The target is 7,8-dihydroneopterin aldolase from Chloroflexota.

Target sequence: MNKYDQIFIEDLKCYAKIGIFDWERETKQPLIINITLDIKKFDYISDDINDTVNYKSLSHKINELIEDSEYQLIETLGVEIAKLCLKEKKVINASIKIDKPGALKLSKNVGVIISRSKNEN

Starting minibinder sequence: NAREVKEQITEMFAILRKFLDPEELEKVWQAAKGGKSDFDKFREKVIAYLRENGYEEALEAIQ

In silico complex, binder last:
Amino acid sequence: MNKYDQIFIEDLKCYAKIGIFDWERETKQPLIINITLDIKKFDYISDDINDTVNYKSLSHKINELIEDSEYQLIETLGVEIAKLCLKEKKVINASIKIDKPGALKLSKNVGVIISRSKNEN
Amino acid sequence: NAREVKEQITEMFAILRKFLDPEELEKVWQAAKGGKSDFDKFREKVIAYLRENGYEEALEAIQ
């Protein structure tokens, strides 16, 4: 039984400077971001946009964060994205999946899943 | 302009990382970074490095 309703953003494509090598500090790499947000259940009787999360505005903020970032670790980037998501009043939990497609020759994909809750700080 | 050059380098390295691991890409970068303000010069240096070191698939992908 799901305690929360969910909003998701699937395959958000961004470019970021990420990693420790000089080329990684000087060039941007493609990342694919998948986000799942647990939100408090609501009845939506008023059909009012203020009763939900503006996922369009949120996606824009996330893209700006990523495009301006220069973190070494995708784990750190994932934590920062989760923090941004949790600033939304209605968001209780945020799950952030970051993929670095093509980063490993022997695998299709590599990445991290970062989960954070508003009540855990 | 400088923005266009950085974007061209980014696109080239996005292709190259399909064939080279991050450490190999670092060697490519070190060989080519002297031309990073001029994409034609940068590209020439990357091609020279890839050819000299036998990275034939990567070389074909960026030409």

Every structure and change in binding here is predicted, not measured.

Is this binder improved by E26L with K36L? It appears not; predicted binding worsens sharply. Binder E26, in helix 2, hydrogen-bonds to the backbone of target D22 and W23, while binder loop residue K36 forms a salt bridge with the target's own E26. Leucine side chains can do neither, which may be why the mutant cannot be placed reliably.

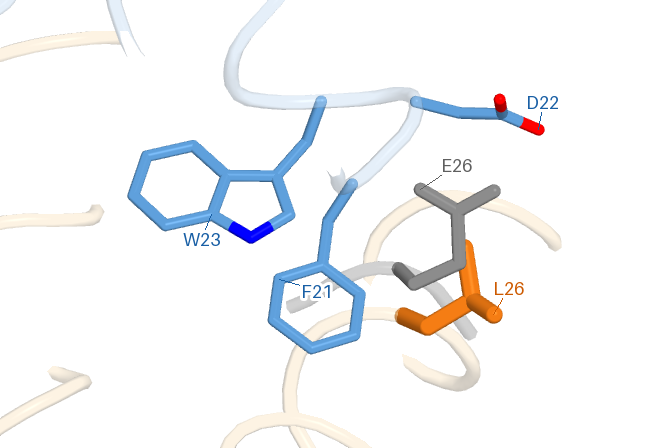
E26L beside target F21, D22 and W23, with the old side chain gray, the new one orange and target residues blue. Throughout, dashed lines are the polar contacts of just the one model drawn; only those that persist from model to model count as bonds in the text.

What is the expected effect of L20Q with W29F? Greatly diminished binding, with no dependable pose. Binder loop residue L20 only grazes target K105, but W29 in helix 2 lies against target D22, W23 and E26. Shrinking that broad ring seems the likelier cause, though neither mutation is tested alone.

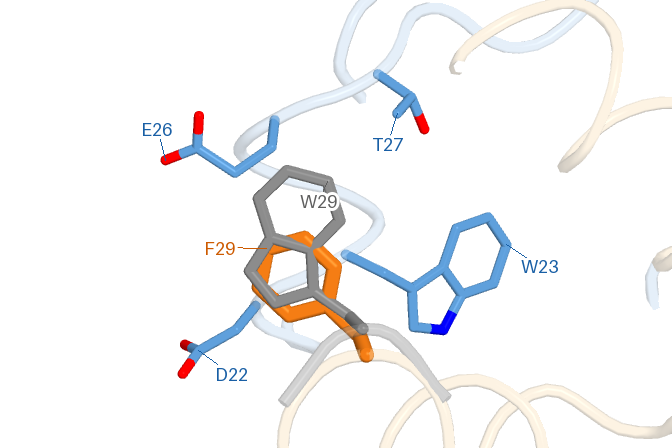
W29F with target D22, W23, E26 and T27.

Suppose we introduce R17M and D38N: what happens? Predicted binding increases, and this mutant becomes the incumbent, the design that further mutations build on. In helix 1, binder R17 hydrogen-bonds to target Q29 and the P101 backbone; methionine instead rests against target W23 and Q29. A flexible nonpolar chain plausibly suits that tryptophan, but D38N may contribute, despite making no lasting contact.

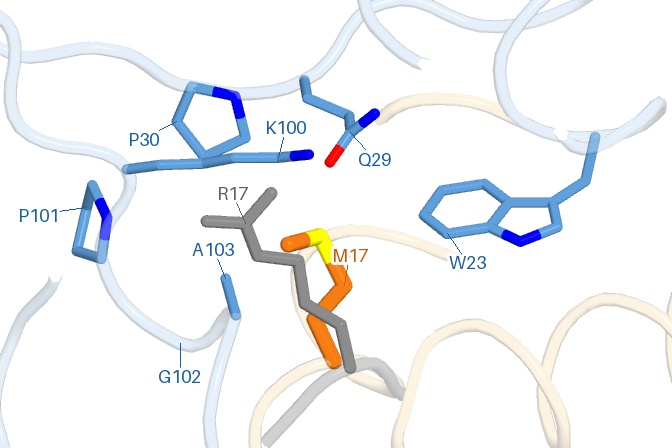
R17M with target W23, Q29, P30 and P101.

Do L20W and E23D make the binder bind better? No, it is predicted to bind worse. The tryptophan merely skims target G102 and K105, and binder position 23 still meets target F21. Elsewhere, binder T10 loses target Y15 and binder E24 loses its salt bridge to target K105, so the added bulk seems to buy little.

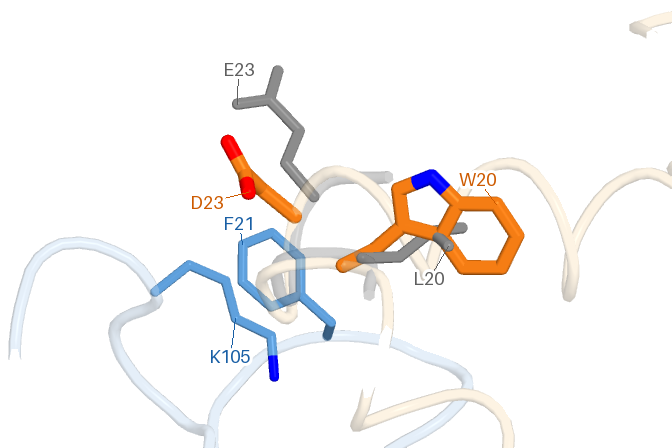
E23D and L20W with target F21 and K105.

Is the incumbent improved by T10N with M17R? It appears not; predicted binding hardly changes, and the incumbent stays. In helix 1, binder N10 trades target Y15 for T27 and a hydrogen bond to the K28 backbone. The restored arginine again bonds to target Q29 and P101. Extra hydrogen bonds need not bring a net gain.

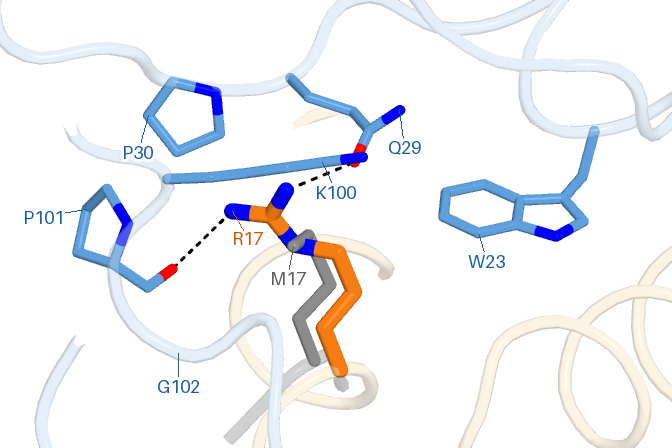
M17R with target W23, Q29, P30 and P101.

What should we expect from E23V with E26M? Much weaker predicted binding, and no trustworthy placement. Both binder glutamates touch target F21, so nonpolar replacements might look suitable. Methionine, however, cannot reproduce binder E26's hydrogen bonds to the target backbone, a likely part of the loss.

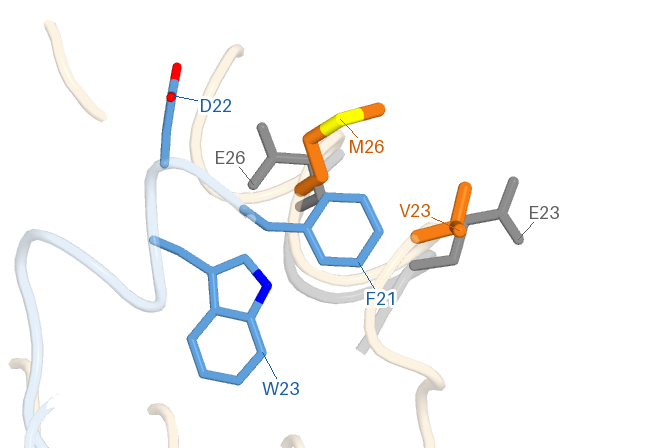
E26M and E23V with target F21, D22 and W23.

If we introduce T10W and E24Q, what happens to binding? It decreases in the prediction. Binder W10 keeps target K28 but exchanges Y15 for T27. In helix 2, neutral Q24 only brushes target K105, where glutamate makes a salt bridge. Either change could be responsible.

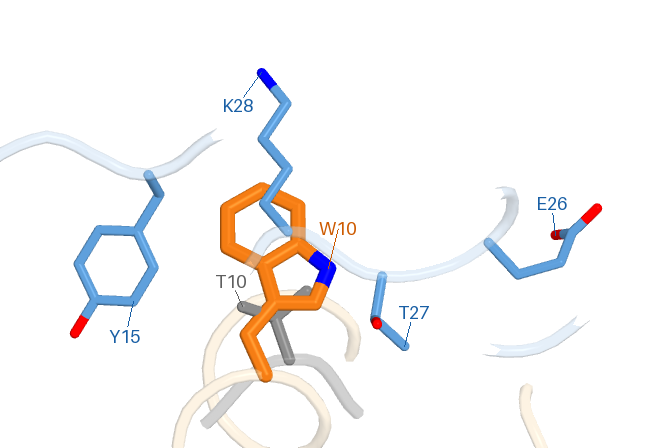
T10W with target Y15, T27 and K28.

Does A14E help the binder hold the target? Yes, predicted binding goes up, and the mutation is kept. Alanine at this helix 1 position makes no lasting contact. Glutamate forms a salt bridge with target K13, hydrogen-bonds to Y15 and lies against Y15 and P30. Its reach and charge apparently outweigh binder T10's lost contact with target Y15.

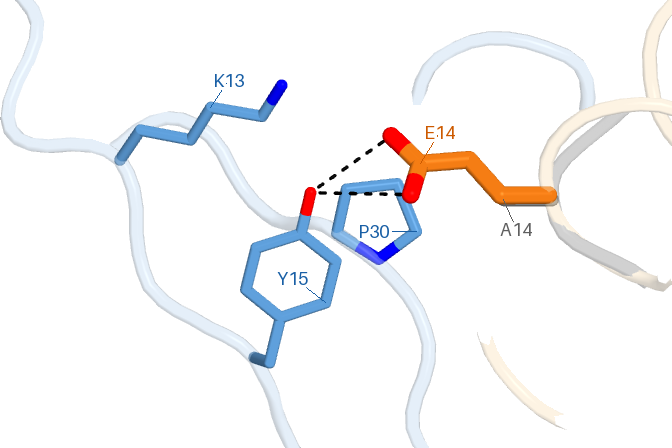
A14E with target K13, Y15 and P30.

Is the binder improved by F19Y with E26P? Apparently not; modelled binding falls steeply, and no reliable pose emerges. Binder F19, in helix 1, scarcely reaches target K105. Proline removes binder E26's hydrogen bonds and may also distort helix 2, though the tyrosine could share the blame.

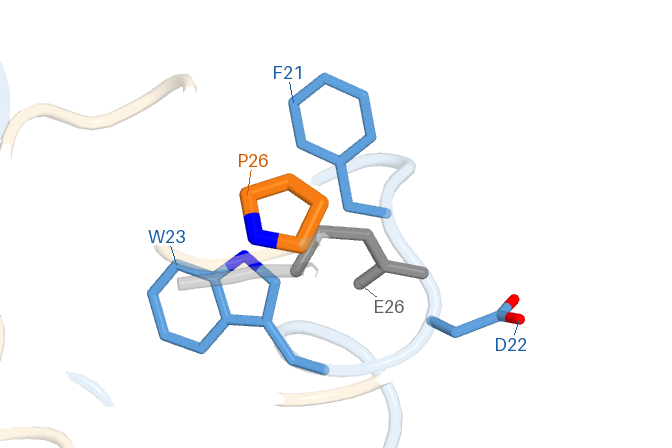
E26P with target F21, D22 and W23.

What effect is expected from D21T with P22F? Enhanced binding, and both mutations join the incumbent. Binder loop position 21 touches target K105 either way. At the start of helix 2, F22 keeps proline's contacts with target F21 and A103 and its backbone hydrogen bond to W23, while also settling against target W23, E24, Q29 and G102. The ring plausibly fills space between these target segments, though its share is not isolated. Binder T10 regains target Y15 and binder W29 gains target T27, while binder E24 loses its salt bridge.

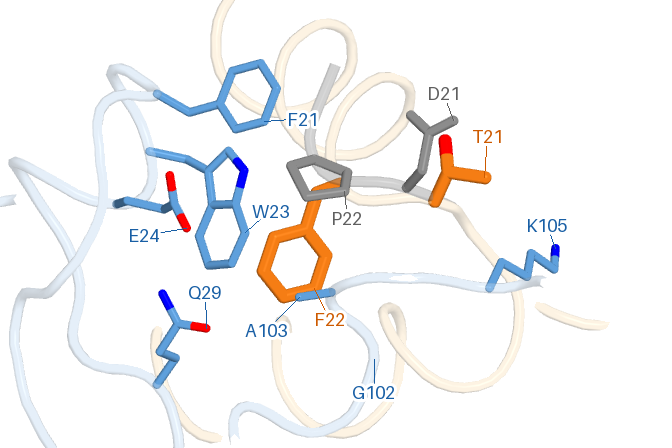
P22F and D21T with target F21, W23, E24, Q29, A103 and K105.

Say we introduce E24F: what happens? Predicted binding drops sharply. Binder E24 now has no persistent contact with the target, and phenylalanine makes none either, so the contacts do not explain this result.

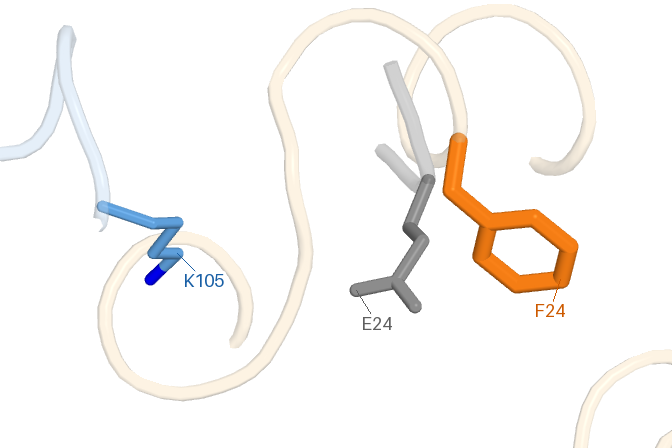
E24F with target K105.

Does F19Q make for tighter binding? No, predicted binding is far worse, and the mutant's placement is uncertain. Binder F19 only grazes target K105, so its ring may matter mainly in supporting the binder's own fold, a job for which polar glutamine is poorly suited.

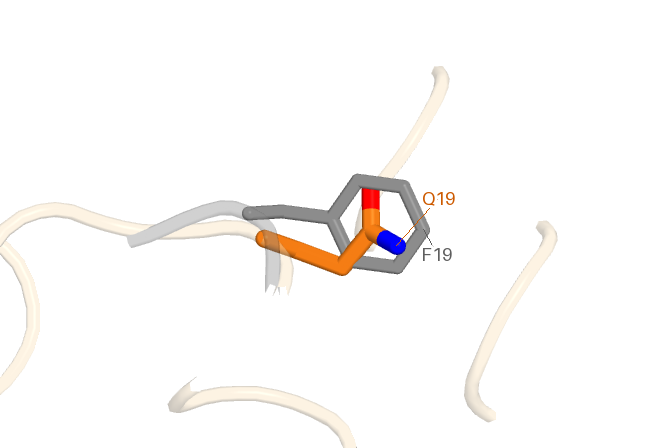
F19Q, with the mutant laid onto the earlier design's pose.

Is the incumbent improved by E14R? It seems not; computed binding worsens. Arginine still touches target Y15 but loses the hydrogen bond, the P30 contact and the salt bridge to target K13, whose positive charge probably disfavors it. Binder T10, W29 and K36 also lose contacts.

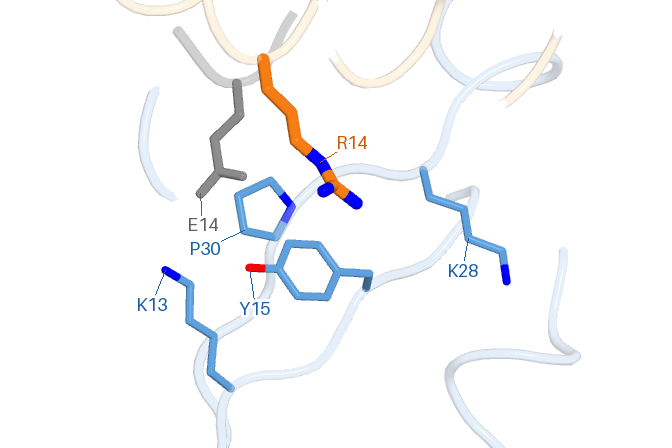
E14R with target K13, Y15, K28 and P30.

And what is the expected effect of E14G? Diminished binding. Glycine gives up all of glutamate's contacts, and binder T10 and W29 lose target Y15 and T27 respectively. No positive charge is added here, which suggests that glutamate itself is valuable, although glycine may also loosen the helix.

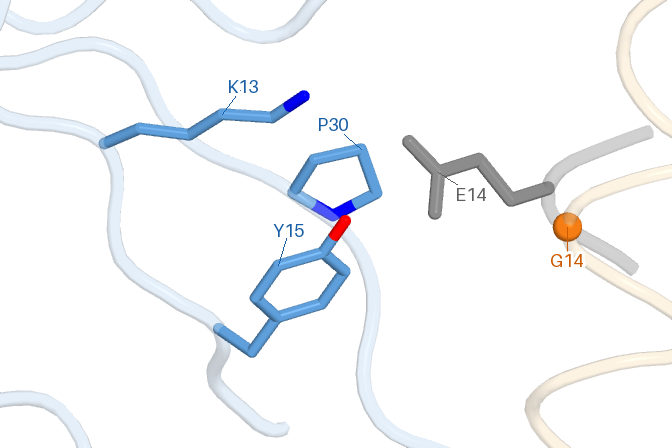
E14G with target K13, Y15 and P30.

What happens if we introduce F22H and E23Y? Modelled binding decreases greatly. Binder H22 hydrogen-bonds to target E24 and reaches K100 but loses target Q29 and G102, while binder Y23 stays against target F21. A smaller, more polar ring may fill the site less well, though the tyrosine's effect cannot be separated.

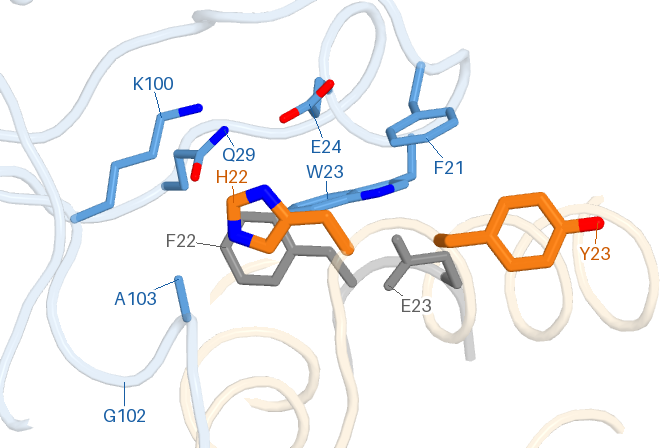
F22H and E23Y with target F21, W23, E24, Q29 and G102.

Do T10F and F13L strengthen binding? No, it is predicted to be far weaker. Binder F10 keeps threonine's partners, target Y15 and K28, but position 13 in helix 1 leaves target W23 for T27. Binder E14 also stops resting against target Y15 and P30. Lost aromatic contact at 13 and crowding at 10 are both plausible causes.

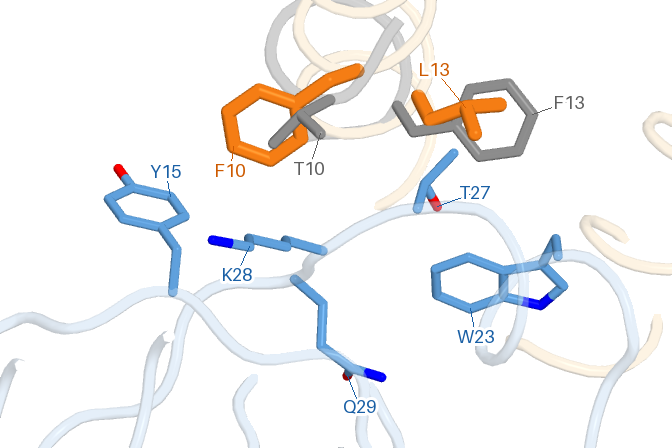
T10F and F13L with target Y15, W23, T27 and K28.

Is this binder improved by M17I? It appears not; predicted binding worsens. In the incumbent, M17 lies against target W23 and P30. Isoleucine keeps W23 and gains a backbone hydrogen bond to target K105, but loses P30. Its shorter, branched chain may fit this surface less well.

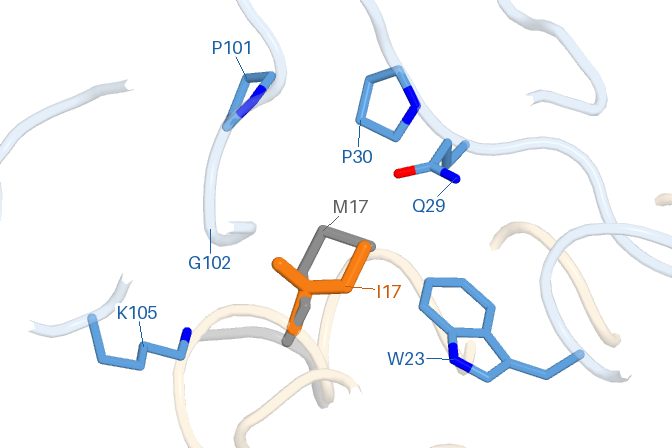
M17I with target W23, P30 and K105.

What do we expect of F22V with E26K? Greatly diminished binding, with no credible pose. Valine lacks the reach of binder F22's ring, and lysine cannot accept hydrogen bonds from the target backbone. Any attraction to the negative target D22 apparently fails to compensate.

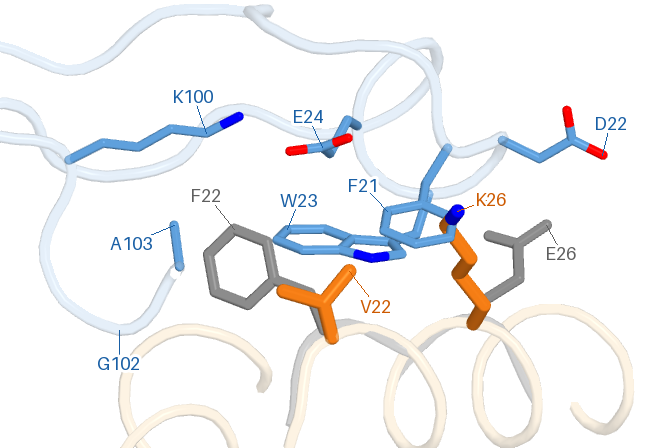
F22V and E26K laid onto the earlier design's pose, with target F21, D22, W23 and A103.

Suppose we introduce E23Q and E26Q: what follows? Predicted binding decreases sharply. Binder Q23 almost loses target F21. Binder Q26 keeps the backbone hydrogen bonds and adds a bond to target D22, but no longer nestles against W23. A charged carboxylate may suit this backbone better than a neutral amide, though both mutations could contribute.

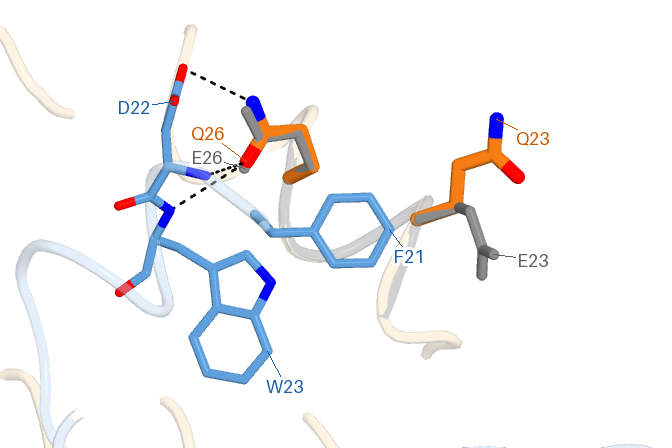
E26Q and E23Q with target F21, D22 and W23.

The best design overall carries A14E, R17M, D21T, P22F and D38N. It is predicted to bind far better than the start, with a confidently modelled interface.

Final sequence: NAREVKEQITEMFEILMKFLTFEELEKVWQAAKGGKSNFDKFREKVIAYLRENGYEEALEAIQ

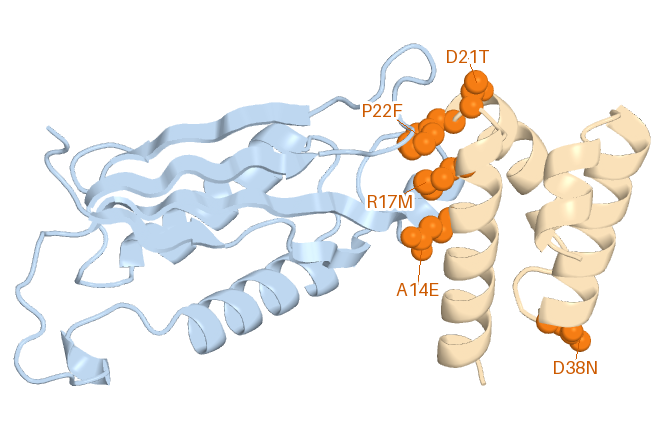
The final complex, with the target pale blue, the binder pale orange and side chains that differ from the start as orange spheres.

So what does this target want? The predictions favor nonpolar side chains around target W23, supplied by binder F13, M17, F22, L25 and W29, with F22 also reaching target G102 and A103. They favor glutamate at binder position 14, facing target K13 and Y15, and at 26, facing the backbone of target D22 and W23 despite the like charge nearby. Binder T10 rests against target Y15 and K28, while binder Q30 and K36 offer polar partners to target D22 and E26.

The predictions disfavor arginine or glycine at binder position 14 and isoleucine at 17. Every mutant replacing binder E26 fares far worse, though each carries a second mutation. They also warn against F19Q and E24F: a binder position with little target contact is not necessarily free to change.